User: Which surface of the target, a NUDIX domain-containing protein from Planomicrobium sp. YIM 101495, does this 83-residue minibinder cover?

Target: MRNDKEEGDDQLSYREQLRQRVGQAPLLLVKATVAVLDKRHRILLVKREQDAEWNIPEGFMELKETAEETGQRIVFTLAGLKLGELGLLGVYSGEQYYTVSEQGEATYPVILNFVSKDIKEIPNEPQHTEAIEARFFPLDQLPAETAQLANEVIQQYGPAFF

Starting binder: PADPADRGPQYLKLAVRKLPDSYEAFIYLISADGIITLIRYIRARSIEEALEKFRGVVAYFESEYGIELPPEVEREFEEKLRR

Here is the predicted structure of the unmutated complex.
């Protein structure tokens, strides 16, 4: 879940800008995940400073980008990896993905689950990130502290990764 | 636990950005066959802090994969920070 800033300036994400206008009202927002696979059949997981769990790269779509660009941006921002082509695995949505922040802010995400095996060269300049570490894990040796969303994507779409 | 395929020689690649009041870096651990194994991000307010954090990252990588990185990696990182 992204940072919930209630007071804004012109640097706010689209989601944060909406929250300033609607408060706690439910929002229907587009989110992407990206299963990034390497040639050794390992999957990229990221770990944020405030979290104990490893998760698949995920984040909300911003205005003026495509869903594929959202996935590319998320991985670039969280892991410092530039991706080329993304493929769509499927879509999660509905009540089971409903979330409420500590401030009571409700979100119903439409989650576009992407896969990419197209890791490009390492960029020269990093972006600011909340992630501390990104690591490739064998699909049969995921860390014990793997987030539920990552487990669901891997269980459902793992056969389609290759 | 480390993938058995990553127990051979490893290399670092460094992406560094200088900001007005801080330094950022992604530190990539790369296997001999060119595959990225592990990525760490650091941010620091000074070169001294960045070097301290970098030493911690190197130690972590060496422990995690049972490897020894070339001692020159710290000098290379420092050179990038000072450019």
């Amino acid at each position: 879940m992204r940072n919930d800033k209630e007071e804004g300036d012109d640097q706010l994400s689209y989601r944060e800008q909406l929250r300033q206008r609607v408060g706690q009202a439910p929002l229907l927002l587009v989110k992407a995940t990206v299963a990034v696979l390497d040639k050794r059949h390992r999957i990229l997981l990221v770990k944020r400073e405030q979290d104990a769990e490893w998760n698949i790269p995920e984040g909300f779509m911003e205005l003026k980008e495509t869903a594929e660009e959202t996935g590319q941006r998320i991985v670039f921002t969280l892991a410092g990896l530039k991706l080329g082509e993304l493929g769509l695995l499927g879509v999660y949505s509905g009540e089971q993905y409903y979330t409420v922040s500590e401030q009571g802010e409700a979100t119903y995400p439409v989650i576009l689950n992407f896969v990419s095996k197209d890791i490009k060269e390492i960029p020269n300049e990093p972006q600011h990130t909340e992630a501390i570490e990104a690591r490739f894990f064998p699909l049969d040796q995921l860390p014990a502290e793997t987030a539920q969303l990552a487990n669901e994507v891997i269980q459902q779409y793992g056969p389609a990764f290759f | 636990p480390a993938d058995p395929a990553d127990r051979g020689p490893q290399y670092l690649k460094l992406a560094v950005r200088k900001l007005p009041d801080s330094y950022e870096a992604f530190i990539y651990l790369i296997s001999a066959d060119g595959i990225i194994t592990l990525i760490r991000y650091i941010r620091a307010r000074s070169i001294e802090e960045a070097l301290e954090k970098f030493r911690g990252v190197v130690a972590y990588f060496e422990s995690e994969y049972g490897i020894e990185l070339p001692p020159e990696v710290e000098r290379e990182f420092e050179e990038k920070l000072r450019r």

Reply: It covers the target strand from I132 to F136, pairing with it through its own third strand. It also reaches the target's I122 to T129 loop, a patch around A79, and the basic residues R40 and R42. All structures and outcomes here are predicted, with no binding measurements behind them.

User: What does R40D in the binder's third strand do?

Reply: The mutant is far less likely to bind, by the model. The arginine hydrogen-bonds to the backbone of target I132 and forms a salt bridge with E133. Aspartate may repel E133, though no reliable pose emerges.

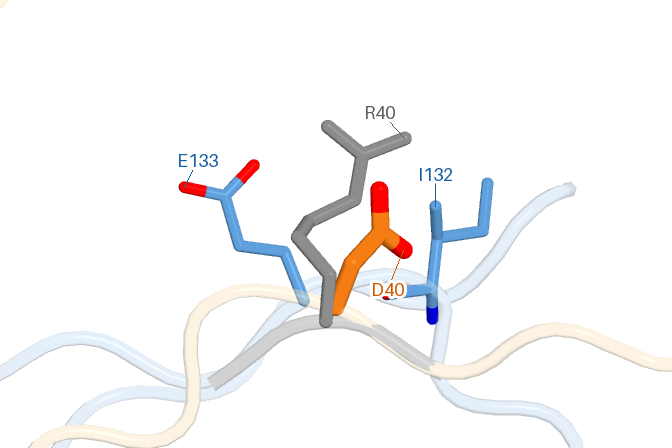
R40D overlaid on the earlier pose, with the old side chain gray, the new one orange, and target I132 and E133 blue. Only one of the repeated predictions is pictured each time, with dashes for its possible hydrogen bonds; the description keeps to bonds found in a majority of the models.

User: And E24V, in the second strand?

Reply: Binding becomes more likely in the model, making this the working design. Valine only grazes target P126, and binder positions 24 and 43 both lose hydrogen bonds to target H128. Binder A15 now rests against P126, so nonpolar packing may explain the gain.

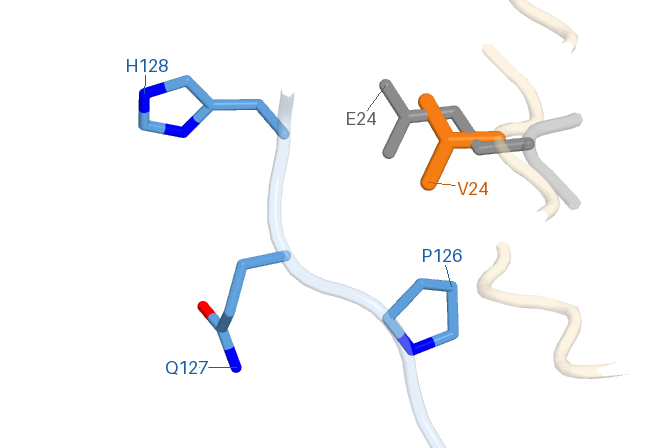
E24V beside target P126, Q127 and H128.

User: What about G8K, in a loop?

Reply: The model rates it less likely to bind than the working design. Neither residue keeps a steady hold on the target, so contacts leave this unexplained.

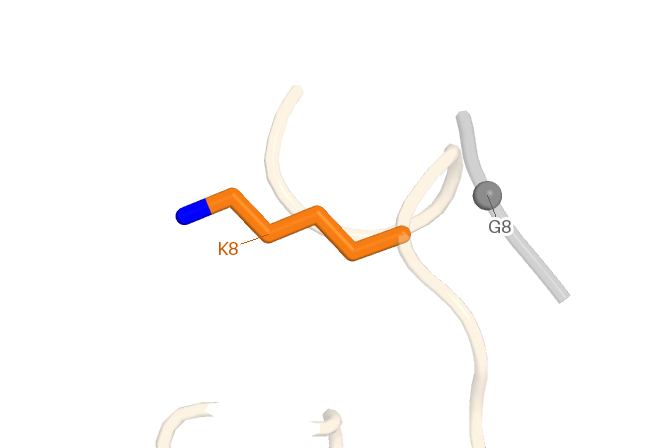
G8K, with no target residue near enough to draw.

User: How does A15V in the first strand fare?

Reply: It lowers the predicted chance of binding. Valine adds target N124 to alanine's contact with P126, but binder R17 loses its hydrogen bond to the P126 backbone. Branching may disturb the fit against this loop.

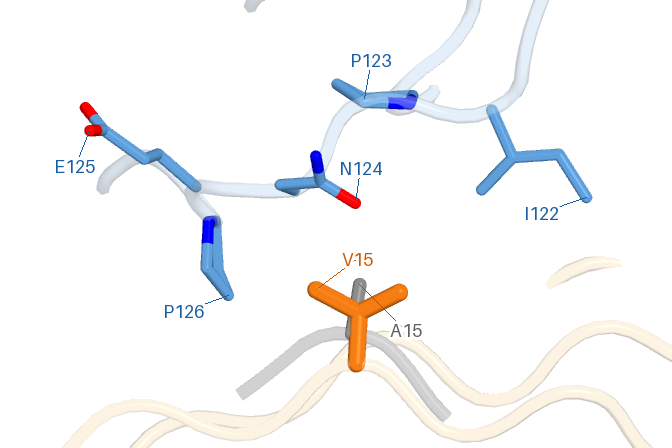
A15V along target I122 to P126.

User: And E64Y, in the helix?

Reply: Binding is much less likely, by the model. Tyrosine touches and hydrogen-bonds to target R135, but glutamate's salt bridge is gone, as is binder A15's contact with target P126. The negative charge probably matters.

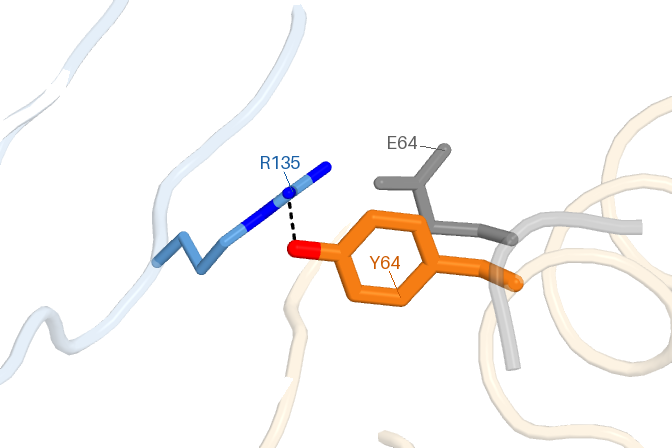
E64Y beside target R135.

User: What happens with R40N in the binder?

Reply: The predicted likelihood of binding falls sharply. Arginine's bonds to target I132 and E133 give way to an uncertain pose. Since neutral asparagine fares as aspartate does, losing arginine's reach or charge is a better explanation than repulsion alone.

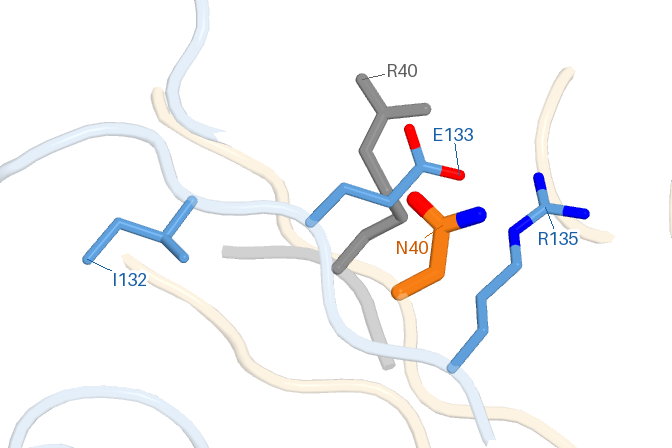
R40N with target I132, E133 and R135.

User: And I35S, in the loop before the third strand?

Reply: This mutant is more likely to bind, by the model, and becomes the working design. Isoleucine lies against target R40, whereas serine hydrogen-bonds to it, plausibly suiting this polar patch. Backbone hydrogen bonds also form from binder D33 to target K39 and from binder T37 to target F136.

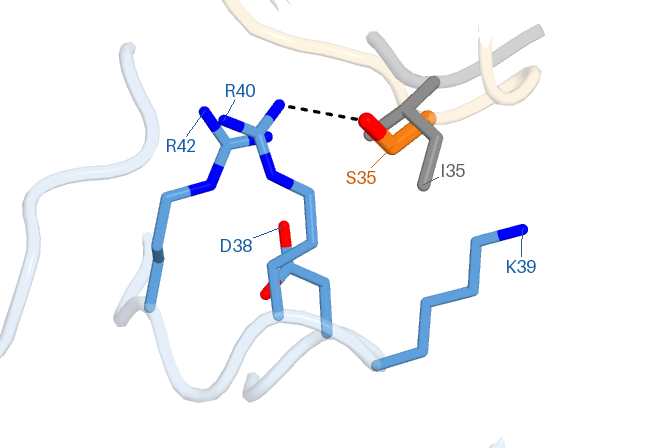
I35S among target D38, K39, R40 and R42.

User: What about I36M, next door?

Reply: The model finds binding far less likely. Isoleucine sits against target I122 and F136 while its backbone bonds to R42. With methionine the binder cannot be placed reliably, suggesting that the compact, branched shape matters.

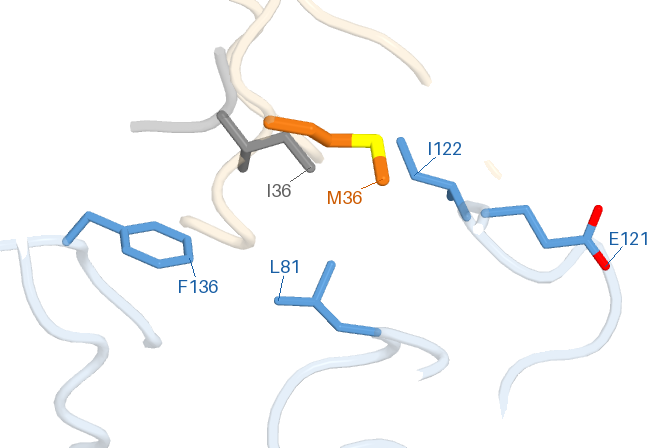
I36M overlaid on the earlier pose, near target L81, I122 and F136.

User: Does D3Q, near the binder's N-terminus, change anything?

Reply: Predicted binding is about as likely as before, so the working design stays. Glutamine gives up aspartate's salt bridge to target R40 and finds no steady partner, so that bridge seems dispensable.

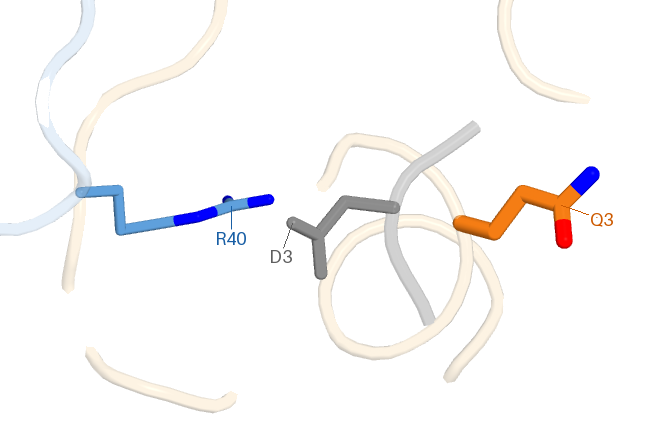
D3Q near target R40.

User: And Y65F, in the helix?

Reply: It raises the modelled likelihood of binding and joins the working design. Tyrosine only brushes target R135, while phenylalanine settles against it. That packing may outweigh the hydrogen bond to R135 that binder Y60 loses.

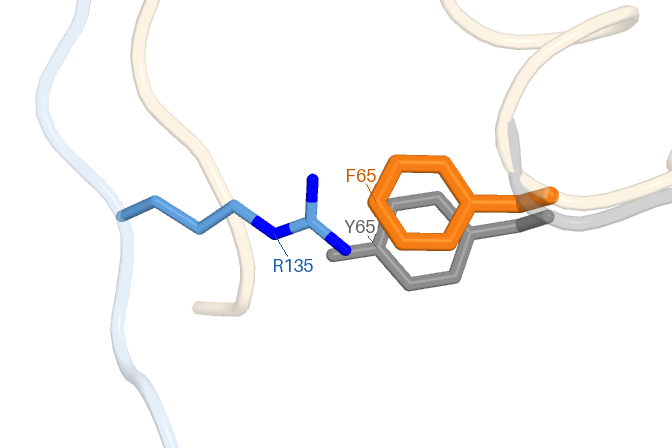
Y65F beside target R135.

User: What does D3W do?

Reply: By the model, the mutant is less likely to bind. Position 3 leaves target R40 for R135, F137 and P138, while binder A5, T37 and F65 lose contacts. Since glutamine is tolerated, rearrangement around the bulky ring is the likelier cause than lost charge.

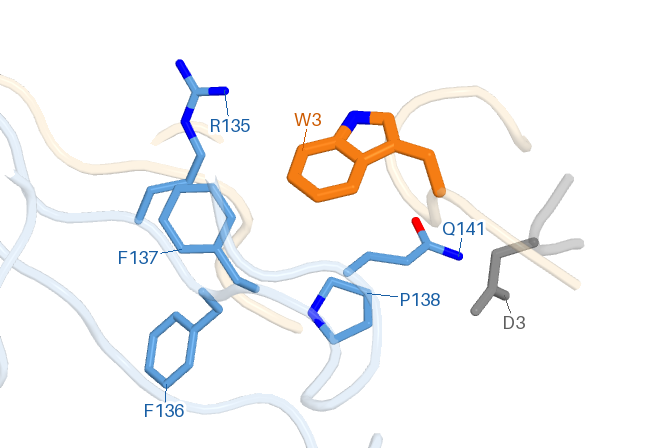
D3W with the old binder overlaid on the new pose, near target R135, F137 and P138.

User: And A15N?

Reply: The predicted chance of binding is essentially unchanged, so alanine stays. Asparagine keeps the contact with target P126, touches N124 and bonds to the P123 backbone, but binder R40 loses its hydrogen bond to target I132. These effects may cancel.

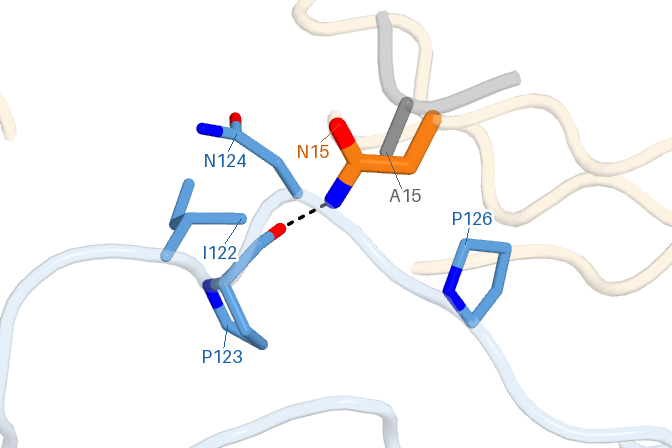
A15N with target I122, P123, N124 and P126.

User: How about R17L, in the first strand?

Reply: That substitution makes binding less likely in the model. Leucine still touches target P126 but cannot supply arginine's hydrogen bond to its backbone, a probable cost. Binder Y41 also loses contact with target H128.

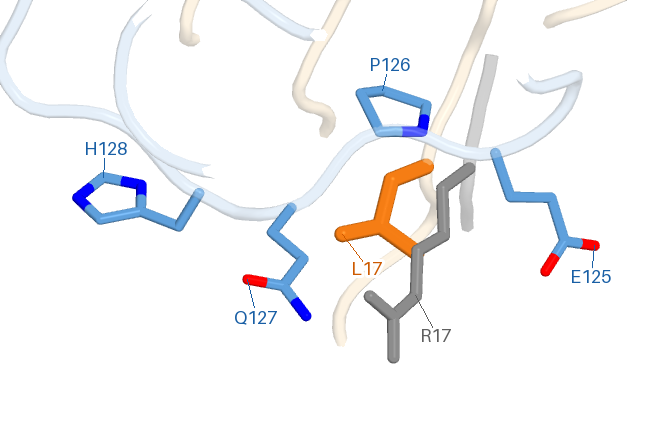
R17L along target E125 to H128.

User: And L38R, in the third strand?

Reply: The modelled likelihood of binding drops. Like leucine, arginine lies against target E133 and R135. It gains a salt bridge to E133 but brings positive charge near R135, and binder T37 loses hydrogen bonds to target R42 and F136. Repulsion or crowding may loosen the strand pairing.

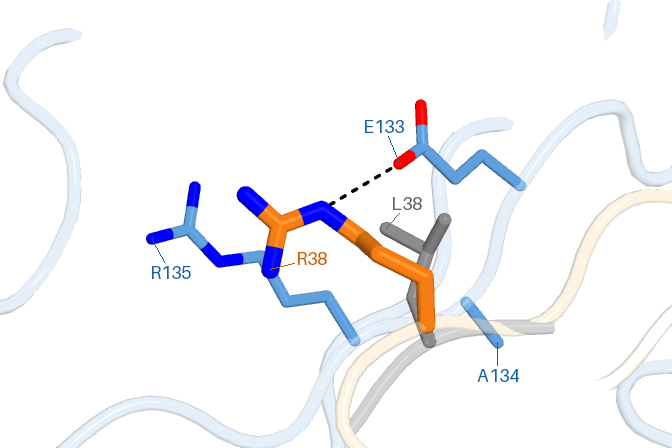
L38R beside target E133, A134 and R135.

User: What about Y41Q, further along?

Reply: It is far less likely to bind, by the model. Glutamine keeps the contacts with target T129 and I132 and bonds to the E130 backbone, but the ring's packing against H128 disappears. Binder T37 and R40 also lose hydrogen bonds, so the ring may help seat the strand.

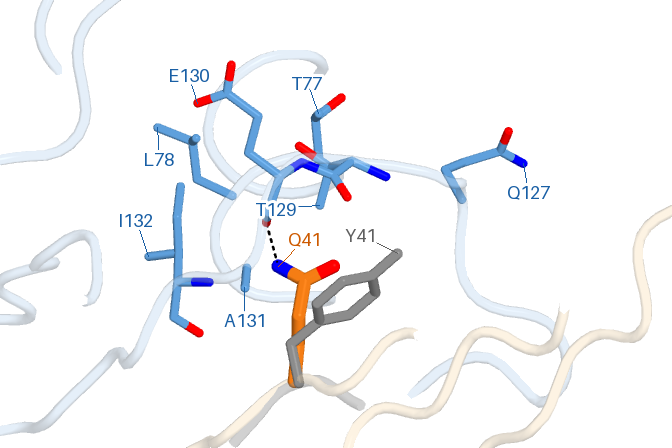
Y41Q near target T129, E130 and I132.

User: And D33W, in a loop?

Reply: Binding is predicted to be less likely. Aspartate skims target K39 and R40, whereas tryptophan makes no lasting contact. Losing an acid near this basic patch may hurt, though contacts also shift elsewhere.

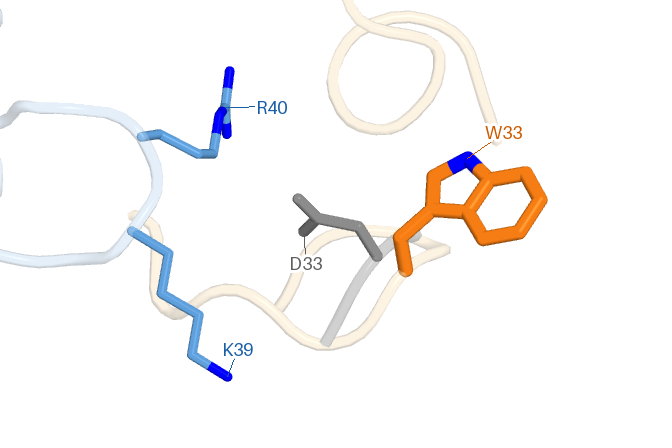
D33W near target K39 and R40.

User: What does L38S do?

Reply: The model makes this mutant more likely to bind, and it becomes the working design. Serine replaces leucine's packing against target E133 and R135 with a hydrogen bond to E133, and binder Y60 regains its bond to R135. Binder R40 loses its salt bridge to E133, and T37 its bond to target R42. A small polar residue may fit between the target's charges more easily than leucine or arginine.

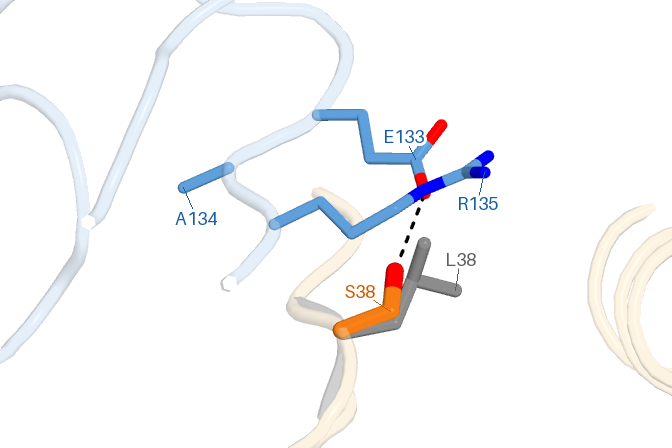
L38S beside target E133, A134 and R135.

User: Which design comes out best overall?

Reply: E24V+I35S+L38S+Y65F, which by the model is far more likely to bind than the starting binder and has a confidently predicted interface.

Final binder: PADPADRGPQYLKLAVRKLPDSYVAFIYLISADGSITSIRYIRARSIEEALEKFRGVVAYFESEFGIELPPEVEREFEEKLRR

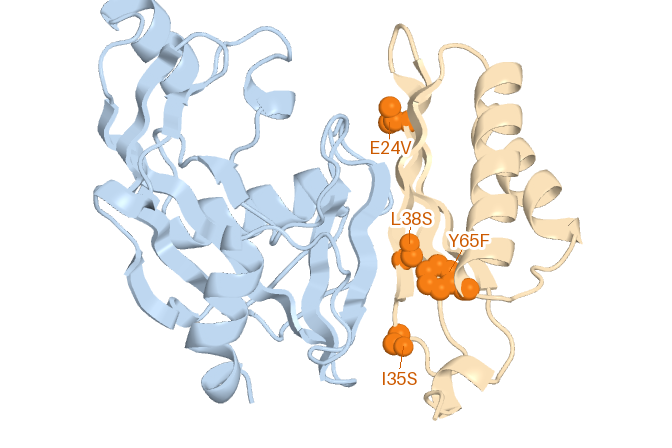
The final complex, with the target pale blue, the binder pale orange and the substituted side chains as orange spheres.

User: What does this target want from a binder?

Reply: The predictions favor a binder strand paired with target I132 to F136, supported by branched, hydrophobic I36, long, basic R40 and aromatic Y41. Facing target E133 and R135, they favor small, polar S38, acidic E64 and nonpolar F65. Around target P126, they prefer V24, hydrogen-bonding R17, and alanine or asparagine at binder position 15. Beside target R40, serine suits binder position 35.

They disfavor short polar or acidic replacements for binder R40, methionine at 36, and losing the ring at 41 or the acid at 64. Smaller penalties come with tryptophan at 3 or 33, lysine at 8, valine at 15, leucine at 17 and arginine at 38. A new contact needs weighing against those it displaces.